# Editing a minibinder against a UBL3-like protein

The target is a UBL3-like ubiquitin domain-containing protein from Peronosporaceae.

Target sequence: MAATKVDDDVQLKFLFANQDGVHLQLSFPKTATVSQVKTQLMRSWPQNVPPAEEAKAVRLICMGRGILQDAQTVGSAVPTFDTHPTPVNISVNHSVQPAARGTRALLRKVRRMVGS

Starting binder sequence: NPPKFELKESFDVKDFKKEDIKEVVKIFRKYFEKYGKLKAVITKDGYLNIRFKFKDDMSYEERYEKANYIVSFFIEAFNDN

Predicted starting complex, target first:
């Protein structure tokens, strides 16, 4: 096996939390920014998933890395694997509600996240 | 023999009351119970350390995908952003 340009690309598998079985796999060079990833996601958004209003409303979450920041490059932001693409969970902020603090705000948010 | 995979993660929860954190853990334990067992410890330094043991019939890739899903819930719960 020889090192190729494919070894420089990162395979991301995007998972949509509320859409069971819906996923999208895209390839990016390691030098692509998270901002560019979000832009490409908007172009390739699955038909059956409610779209984000804009790229900045999209949060990308990777295990062990947290919420990916727009200025990070893919190569620095996510781990890579030989056996599967890197899973990235998509969270879309559809609300412009002010930050609420306290017990009731936390638990109300959490109950909404699990649909109770 | 594929390697045994267990999710281990830590979240900054310094801004939250211990009882509220425990209630969040209780809610998420029930929500994710179809994938396995959630254990959690709140450290005196203000961190929530979780472990999640997946059911035996899940592949490594499925476990990693569900681990990312589970982690995203804790992040969204305890992050303003």
């Amino acid at each position: 096996m020889a090192a190729t340009k494919v070894d420089d690309d990162v395979q991301l598998k995007f998972l949509f939390a509320n859409q069971d079985g819906v996923h999208l796999q895209l390839s990016f060079p390691k030098t692509a920014t998270v901002s560019q990833v979000k832009t490409q996601l908007m172009r390739s958004w699955p038909q059956n998933v409610p779209p984000a209003e804009e790229a900045k409303a999209v949060r990308l979450i990777c295990m062990g890395r947290g919420i990916l920041q727009d200025a990070q490059t893919v190569g620095s932001a996510v781990p890579t694997f030989d056996t599967h693409p890197t899973p990235v969970n998509i969270s879309v902020n559809h609300s412009v509600q002010p930050a609420a603090r306290g017990t009731r705000a936390l638990l109300r948010k959490v109950r909404r996240m699990v649909g109770s | 023999n594929p390697p045994k995979f267990e999710l281990k993660e830590s979240f900054d929860v310094k801004d939250f009351k211990k009882e509220d954190i425990k209630e969040v853990v209780k809610i998420f334990r029930k929500y994710f119970e179809k994938y396995g067992k959630l254990k959690a410890v709140i450290t005196k330094d203000g961190y929530l350390n979780i472990r999640f043991k997946f059911k035996d019939d899940m592949s490594y890739e499925e476990r990693y995908e569900k681990a990312n899903y589970i982690v995203s819930f804790f992040i969204e719960a305890f992050n303003d952003n």

All structures and binding outcomes here are computed predictions, untested by experiment.

## p.Ser72Lys + p.Phe73Tyr + p.Glu76Thr

Do these edits help or harm the starting binder? They harm predicted binding, so the start remains the current lead.

All lie in the binder's second helix. Lys72 trades a hydrogen bond to target Asn89 for one to the Ile90 backbone, while Tyr73 keeps the old contacts. Thr76 loses glutamate's salt bridge to target Arg59 and hydrogen bond to Ser91, along with packing against Ile61, which may contribute to the decline.

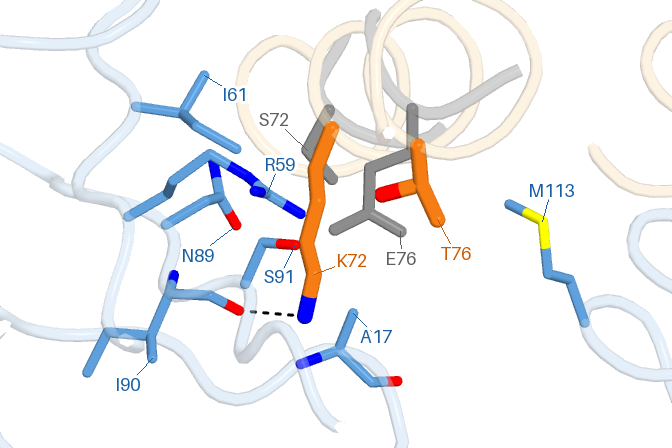
Edits p.Ser72Lys + p.Glu76Thr, with old side chains gray, new ones orange, and target residues including Arg59, Asn89 and Ser91 blue. Dashes in these pictures mark polar contacts in a single prediction; the discussion ignores those that don't recur across predictions.

## p.Tyr31Met + p.Asn68Tyr + p.Ser72His

Does this mutant gain or lose affinity? It is predicted to lose a great deal and is dropped.

In the current lead, binder Tyr31 touches target Val114, binder Asn68 hydrogen-bonds to the target backbone at Ile61 and Met63, and binder Ser72 bonds to target Asn89. The mutant cannot be placed reliably, so crowding by the new rings is only a guess.

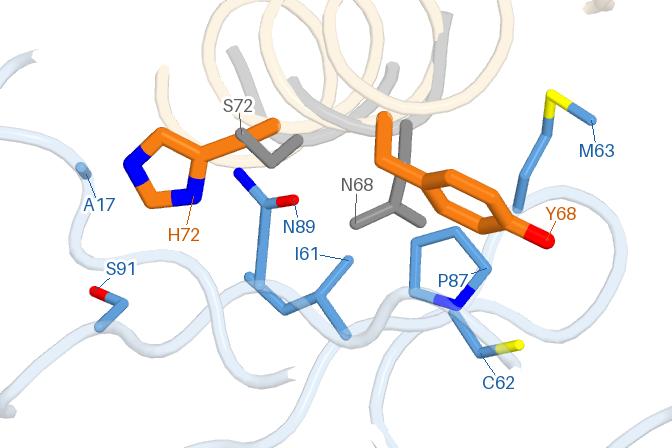
Edits p.Asn68Tyr + p.Ser72His with target Ile61, Met63 and Asn89.

## p.Asn68Ser + p.Tyr69Thr + p.Ile75Tyr

What happens to target engagement? It is predicted to strengthen, and this mutant becomes the current lead.

Along the binder's second helix, Ser68 gives up asparagine's bonds to the target backbone, and Thr69 gives up tyrosine's contact with target Ala17. Both now hydrogen-bond to target Asn89, suggesting that small hydroxyl side chains suit this strand. Binder Tyr75 keeps contact with target Gly66 but loses Ile67. No single edit can take the credit.

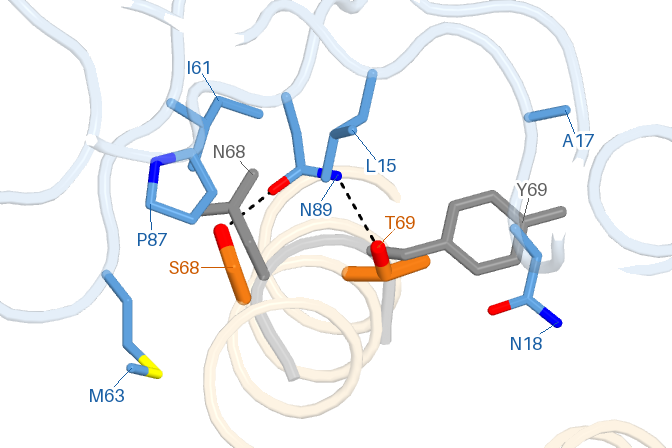
Edits p.Asn68Ser + p.Tyr69Thr with target Ala17, Met63 and Asn89.

## p.Tyr31His + p.Phe73Tyr + p.Glu76Ile

Which binds more strongly, this mutant or the current lead? Their predictions look equivalent, so the lead stays.

Binder His31 still touches target Val114. Binder Tyr73 adds hydrogen bonds to the target backbone at Asn18 and Met113, and binder Ile76 swaps a bond to target Ser91 for packing against Ile61 and Ser91. The added contacts bring no clear net benefit.

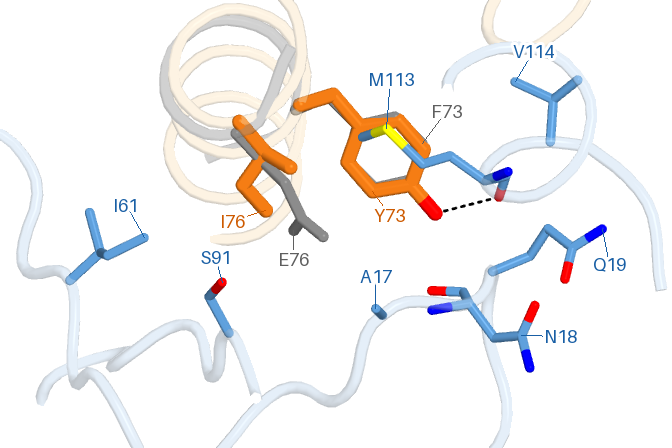
Edits p.Phe73Tyr + p.Glu76Ile with target Asn18, Ile61 and Met113.

## p.Ile21Val + p.Val24Ala + p.Phe73Tyr

Do these edits help or harm binding? Neither, really, by prediction, and they are not kept.

In the binder's first helix, Val21 only grazes target Leu106, while the shortened Ala24 loses Leu106 but keeps target Val110. Binder Tyr73 gains hydrogen bonds to target Asn18, so gains and losses may cancel.

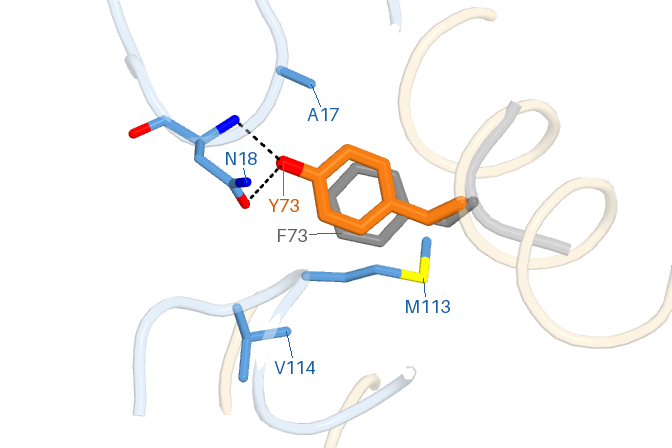
Edit p.Phe73Tyr with target Asn18, Met113 and Val114.

## p.Thr69Lys + p.Phe73Lys + p.Glu76Ile

Is affinity gained or lost relative to the current lead? Computed affinity falls sharply, so the lead stands.

Binder Lys69 exchanges the bond to target Asn89 for a salt bridge with Asp20. Binder Lys73 bonds to the backbone of target Met113 but loses Val114, and binder Ile76 touches target Ser91 without bonding to it. The new polar contacts apparently cannot replace what is removed.

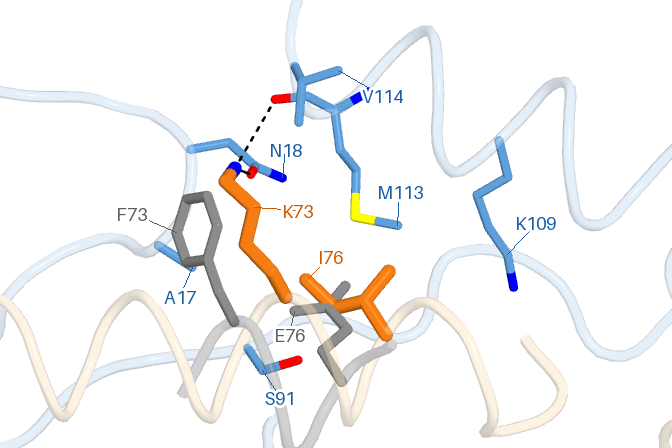
Edits p.Phe73Lys + p.Glu76Ile with target Ser91, Met113 and Val114.

## p.Phe16Tyr + p.Phe73Tyr + p.Glu76Ile

How should target engagement respond? It is expected to strengthen, making this mutant the current lead.

Tyr16, in a binder loop, rests on target Leu106 as phenylalanine does. The hydroxyl on binder Tyr73 allows a bond to the backbone of target Asn18, and binder Ile76 replaces a charge with hydrocarbon beside target Ile61 and Met113. That same pair is neutral alongside p.Tyr31His, so Tyr16 may help, His31 may hurt, or both.

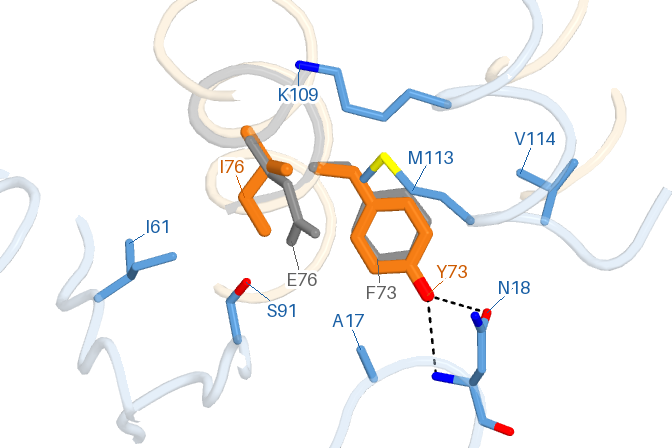
Edits p.Phe73Tyr + p.Glu76Ile with target Asn18, Ile61, Ser91 and Met113.

## p.Tyr16Phe + p.Ser68Asn + p.Tyr75Ile

How does this mutant rank against the current lead? The lead is predicted to bind more strongly and is retained.

Binder Phe16 and Ile75 preserve the lead's contacts with target Leu106 and Ile67. Binder Asn68 adds a bond to the backbone of target Met63 and now holds Asn89 through a backbone bond. The contacts do not readily explain the decline.

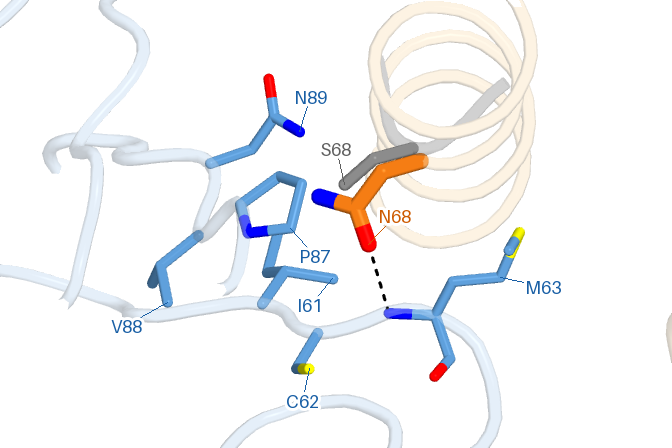
Edit p.Ser68Asn with target Met63, Pro87 and Asn89.

## p.Tyr16Phe + p.Tyr31Lys + p.Ser68Asn

Is this combination helpful or harmful? It is very harmful to modelled binding and is set aside.

Binder Phe16 and Lys31 still touch target Leu106 and Val114, while binder Asn68 leaves target Asn89 to bond with the backbone at Met63 and Pro87. The steeper fall than in the previous mutant hints that lysine is a poor substitute for a ring beside that valine, although position 75 also differs.

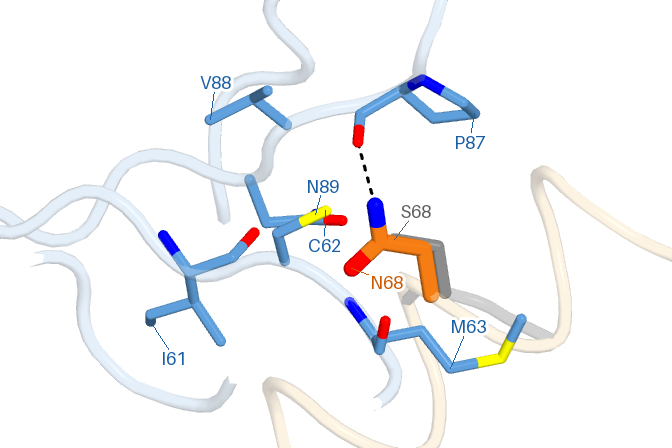
Edit p.Ser68Asn beside target Ile61, Met63, Pro87 and Asn89.

## p.Ser68Thr + p.Thr69Ile + p.Tyr73Phe

Does affinity rise or fall? It falls steeply in the prediction, and the current lead stays.

Binder Thr68 and Ile69 both lose their hydrogen bonds to target Asn89, instead lying against the target's Pro87 to Asn89 stretch and Leu15, respectively. Binder Phe73 cannot bond to target Asn18. Extra packing seems a poor exchange for these polar links.

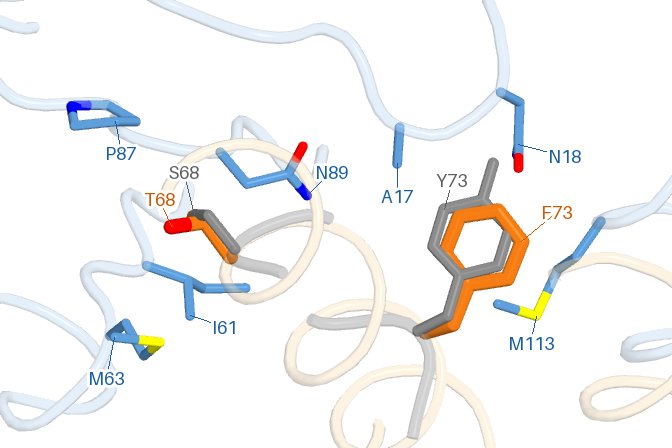
Edits p.Ser68Thr + p.Tyr73Phe with target Asn18, Pro87 and Asn89.

## p.Ser68Asn + p.Tyr73Phe + p.Ile76Glu

What do these edits mean for engagement? It is expected to be much weaker, so they are discarded.

Binder Asn68 regains its bonds to the target backbone, but binder Phe73 loses the bond to target Asn18. Binder Glu76 bonds to target Ser91, leaves Ile61 and forms no salt bridge with Arg59. An unpaired charge beside nonpolar residues may be costly.

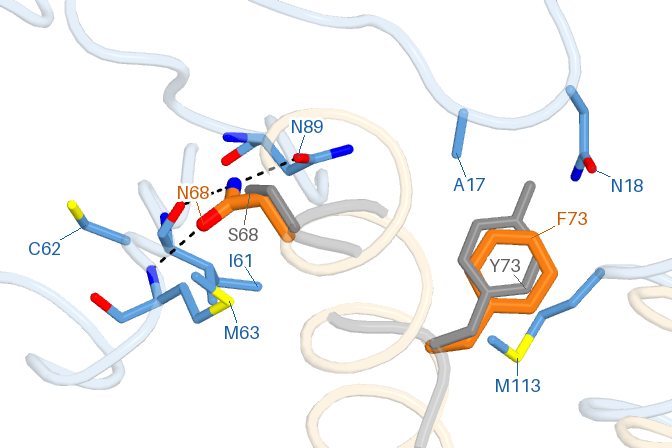
Edits p.Ser68Asn + p.Tyr73Phe with target Asn18, Ile61 and Met63.

## p.Ser68Asn + p.Tyr73Phe + p.Tyr75Ile

Which is stronger, the mutant or the current lead? The lead has the stronger computed binding and remains.

Binder Asn68 and Phe73 lose the bonds to target Asn89 and Asn18, while binder Ile75 keeps target Ile67. The setback is milder than when the same pair accompanies p.Ile76Glu, suggesting that the binder depends more on Ile76 than on Tyr75.

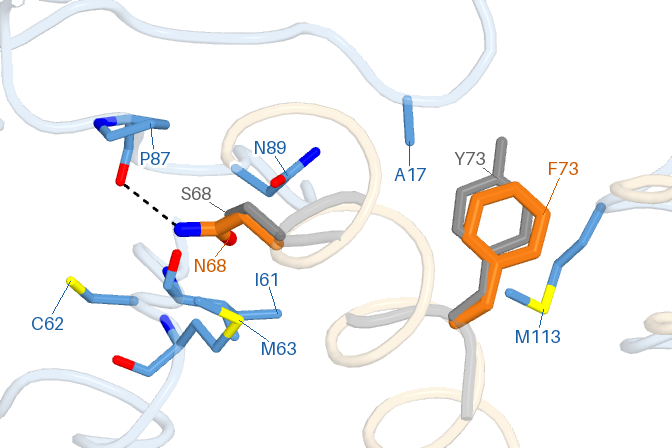
Edits p.Ser68Asn + p.Tyr73Phe with target Ala17, Pro87 and Met113.

## p.Ser68Gln + p.Thr69Asn + p.Tyr75Ile

Do these edits help or hurt? They hurt predicted binding badly and are not carried forward.

Binder Gln68 and Asn69 both still bond to target Asn89, and binder Ile75 still meets target Ile67. However, the binder's unedited Tyr73 loses its bond to target Asn18. The larger amides may shift how the helix sits.

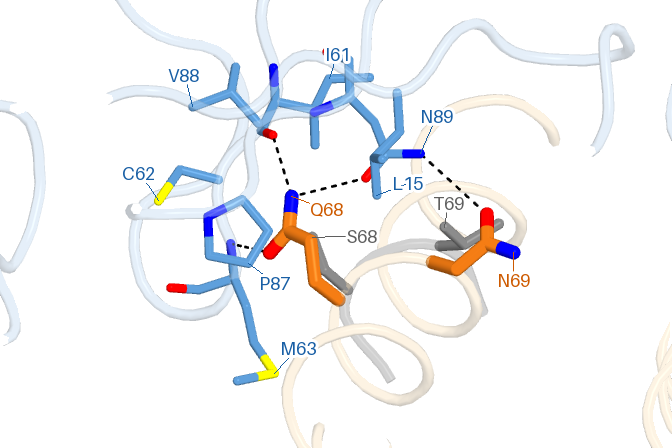
Edits p.Ser68Gln + p.Thr69Asn with target Met63, Pro87 and Asn89.

## p.Glu65Arg + p.Phe78Tyr + p.Asp80Asn

Does this mutant lose or gain affinity? It loses predicted affinity, leaving the current lead in place.

In the binder's second helix, Arg65 replaces a salt bridge to target Lys13 with a like charge, while Tyr78 keeps contact with target Leu106. In the following loop, Asn80 loses aspartate's salt bridge to target Arg59. Poorer charge pairing is a plausible cause.

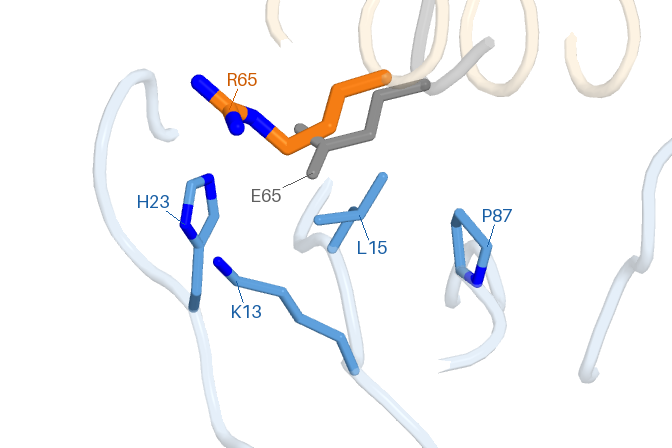
Edit p.Glu65Arg with target Lys13, Leu15 and Pro87.

## p.Phe28Ile + p.Ser68Asp + p.Tyr73Lys

What is the likely effect on engagement? Modelled engagement is far weaker, and the mutant is dropped.

Phe28, in the binder's first helix, spans target Val110, Met113 and Val114, whereas Ile28 only brushes Val110. Binder Asp68 keeps a bond to target Asn89, and binder Lys73 switches its backbone bonding from target Asn18 to Ala17 and Met113. Thinner packing and partly buried charges could both contribute.

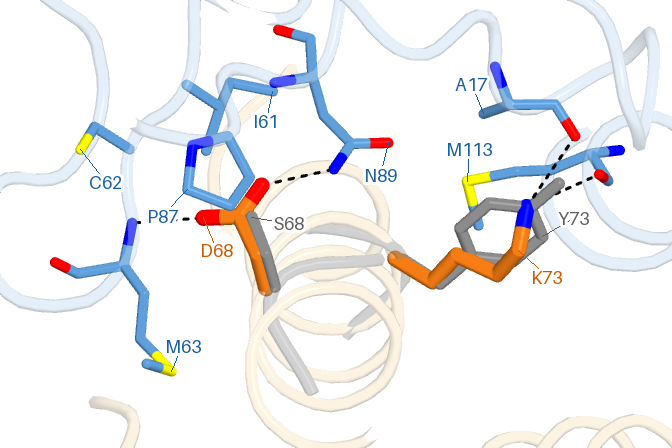
Edits p.Ser68Asp + p.Tyr73Lys with target Ala17, Asn89 and Met113.

## p.Glu65Lys + p.Phe78His + p.Asn81Tyr

Does this mutant or the current lead bind more tightly? The prediction favors the lead by a wide margin, so it stays.

Binder Lys65 faces target Lys13 with a like charge in place of the salt bridge, and binder His78 loses target Leu106. The binder's terminal residue 81 is peripheral either way. Repulsion and lost packing probably add up.

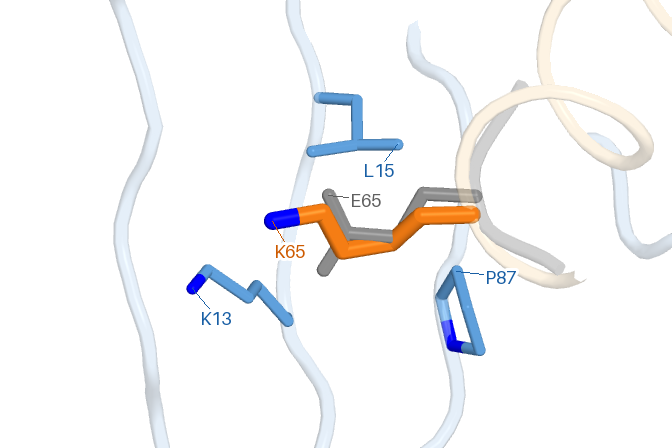
Edit p.Glu65Lys with target Lys13, Leu15 and Pro87.

## p.Tyr64Leu + p.Val71His + p.Tyr73Thr

Is binding helped or harmed? It is predicted to suffer, and the edits are not kept.

Binder Leu64 retains target Phe81 and Pro87 but, unlike tyrosine, misses Met63 and His84. Binder His71 still meets target Met63, while binder Thr73 loses the bond to target Asn18. The smaller side chains seem to lack the tyrosines' reach.

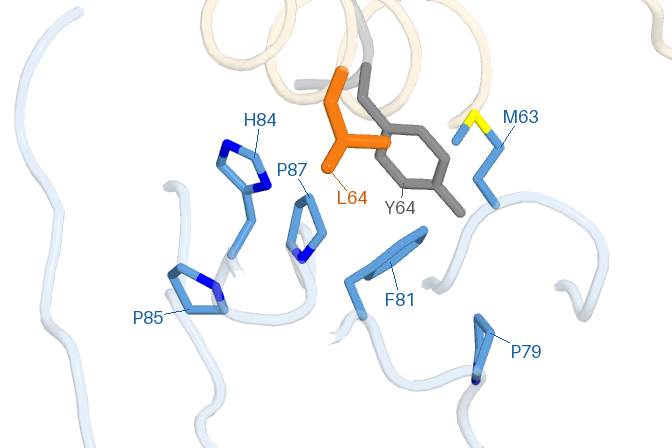
Edit p.Tyr64Leu with target Met63, Phe81, His84 and Pro87.

## p.Tyr16Ile + p.Glu65Ala + p.Tyr73Glu

Is there a gain or a loss of affinity? A large loss is predicted, so the current lead holds.

Binder Ile16 scarcely reaches target Leu106, and binder Glu73 loses the bond to target Asn18. Binder Ala65 cannot pair with target Lys13. Binder Glu61 takes over that salt bridge, apparently without offsetting the combined losses.

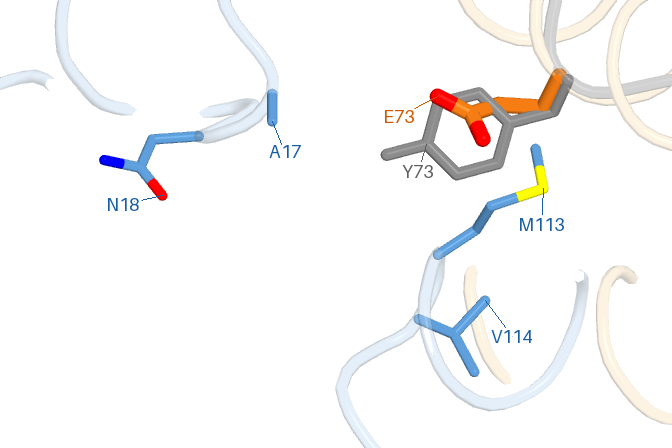
Edit p.Tyr73Glu with target Asn18, Met113 and Val114.

## p.Phe16Tyr + p.Asn68Ser + p.Tyr69Thr + p.Phe73Tyr + p.Ile75Tyr + p.Glu76Ile

These retained edits give the best design overall, with a confidently modelled interface and far better predicted binding than the start.

Final binder sequence: NPPKFELKESFDVKDYKKEDIKEVVKIFRKYFEKYGKLKAVITKDGYLNIRFKFKDDMSYEERYEKASTIVSYFYIAFNDN

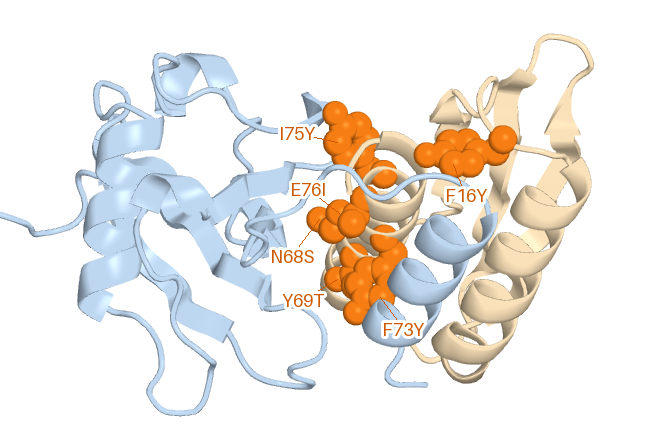
The whole final complex, with the target pale blue, the binder pale orange and side chains that differ from the start as orange spheres.

## What the target wants from a binder

Because the edits come in groups, preferences at single positions are inferences. Along the binder's second helix, the predictions favor small hydroxyl residues, Ser68 and Thr69, facing target Asn89. They also favor tyrosine at 73, reaching the backbone of target Asn18, and nonpolar isoleucine at 76, against target Ile61 and Met113. A broad ring at binder position 64 covers target Met63, Phe81, His84 and Pro87, while acids at binder positions 65 and 80 pair with target Lys13 and Arg59.

The target helix bearing Leu106, Val110, Met113 and Val114 appears to want aromatic or nonpolar cover, supplied by binder Tyr16, Val24, Ile27, Phe28, Tyr31 and Phe78. The contacts show no clear advantage for the binder's Tyr16 or Tyr75 over the starting residues.

The predictions disfavor combinations that enlarge binder residue 68, put a positive charge at 65 or either charge at 73, or remove the rings at 28 and 64. They favor side chains whose size and charge fit the site, even over alternatives that make more hydrogen bonds.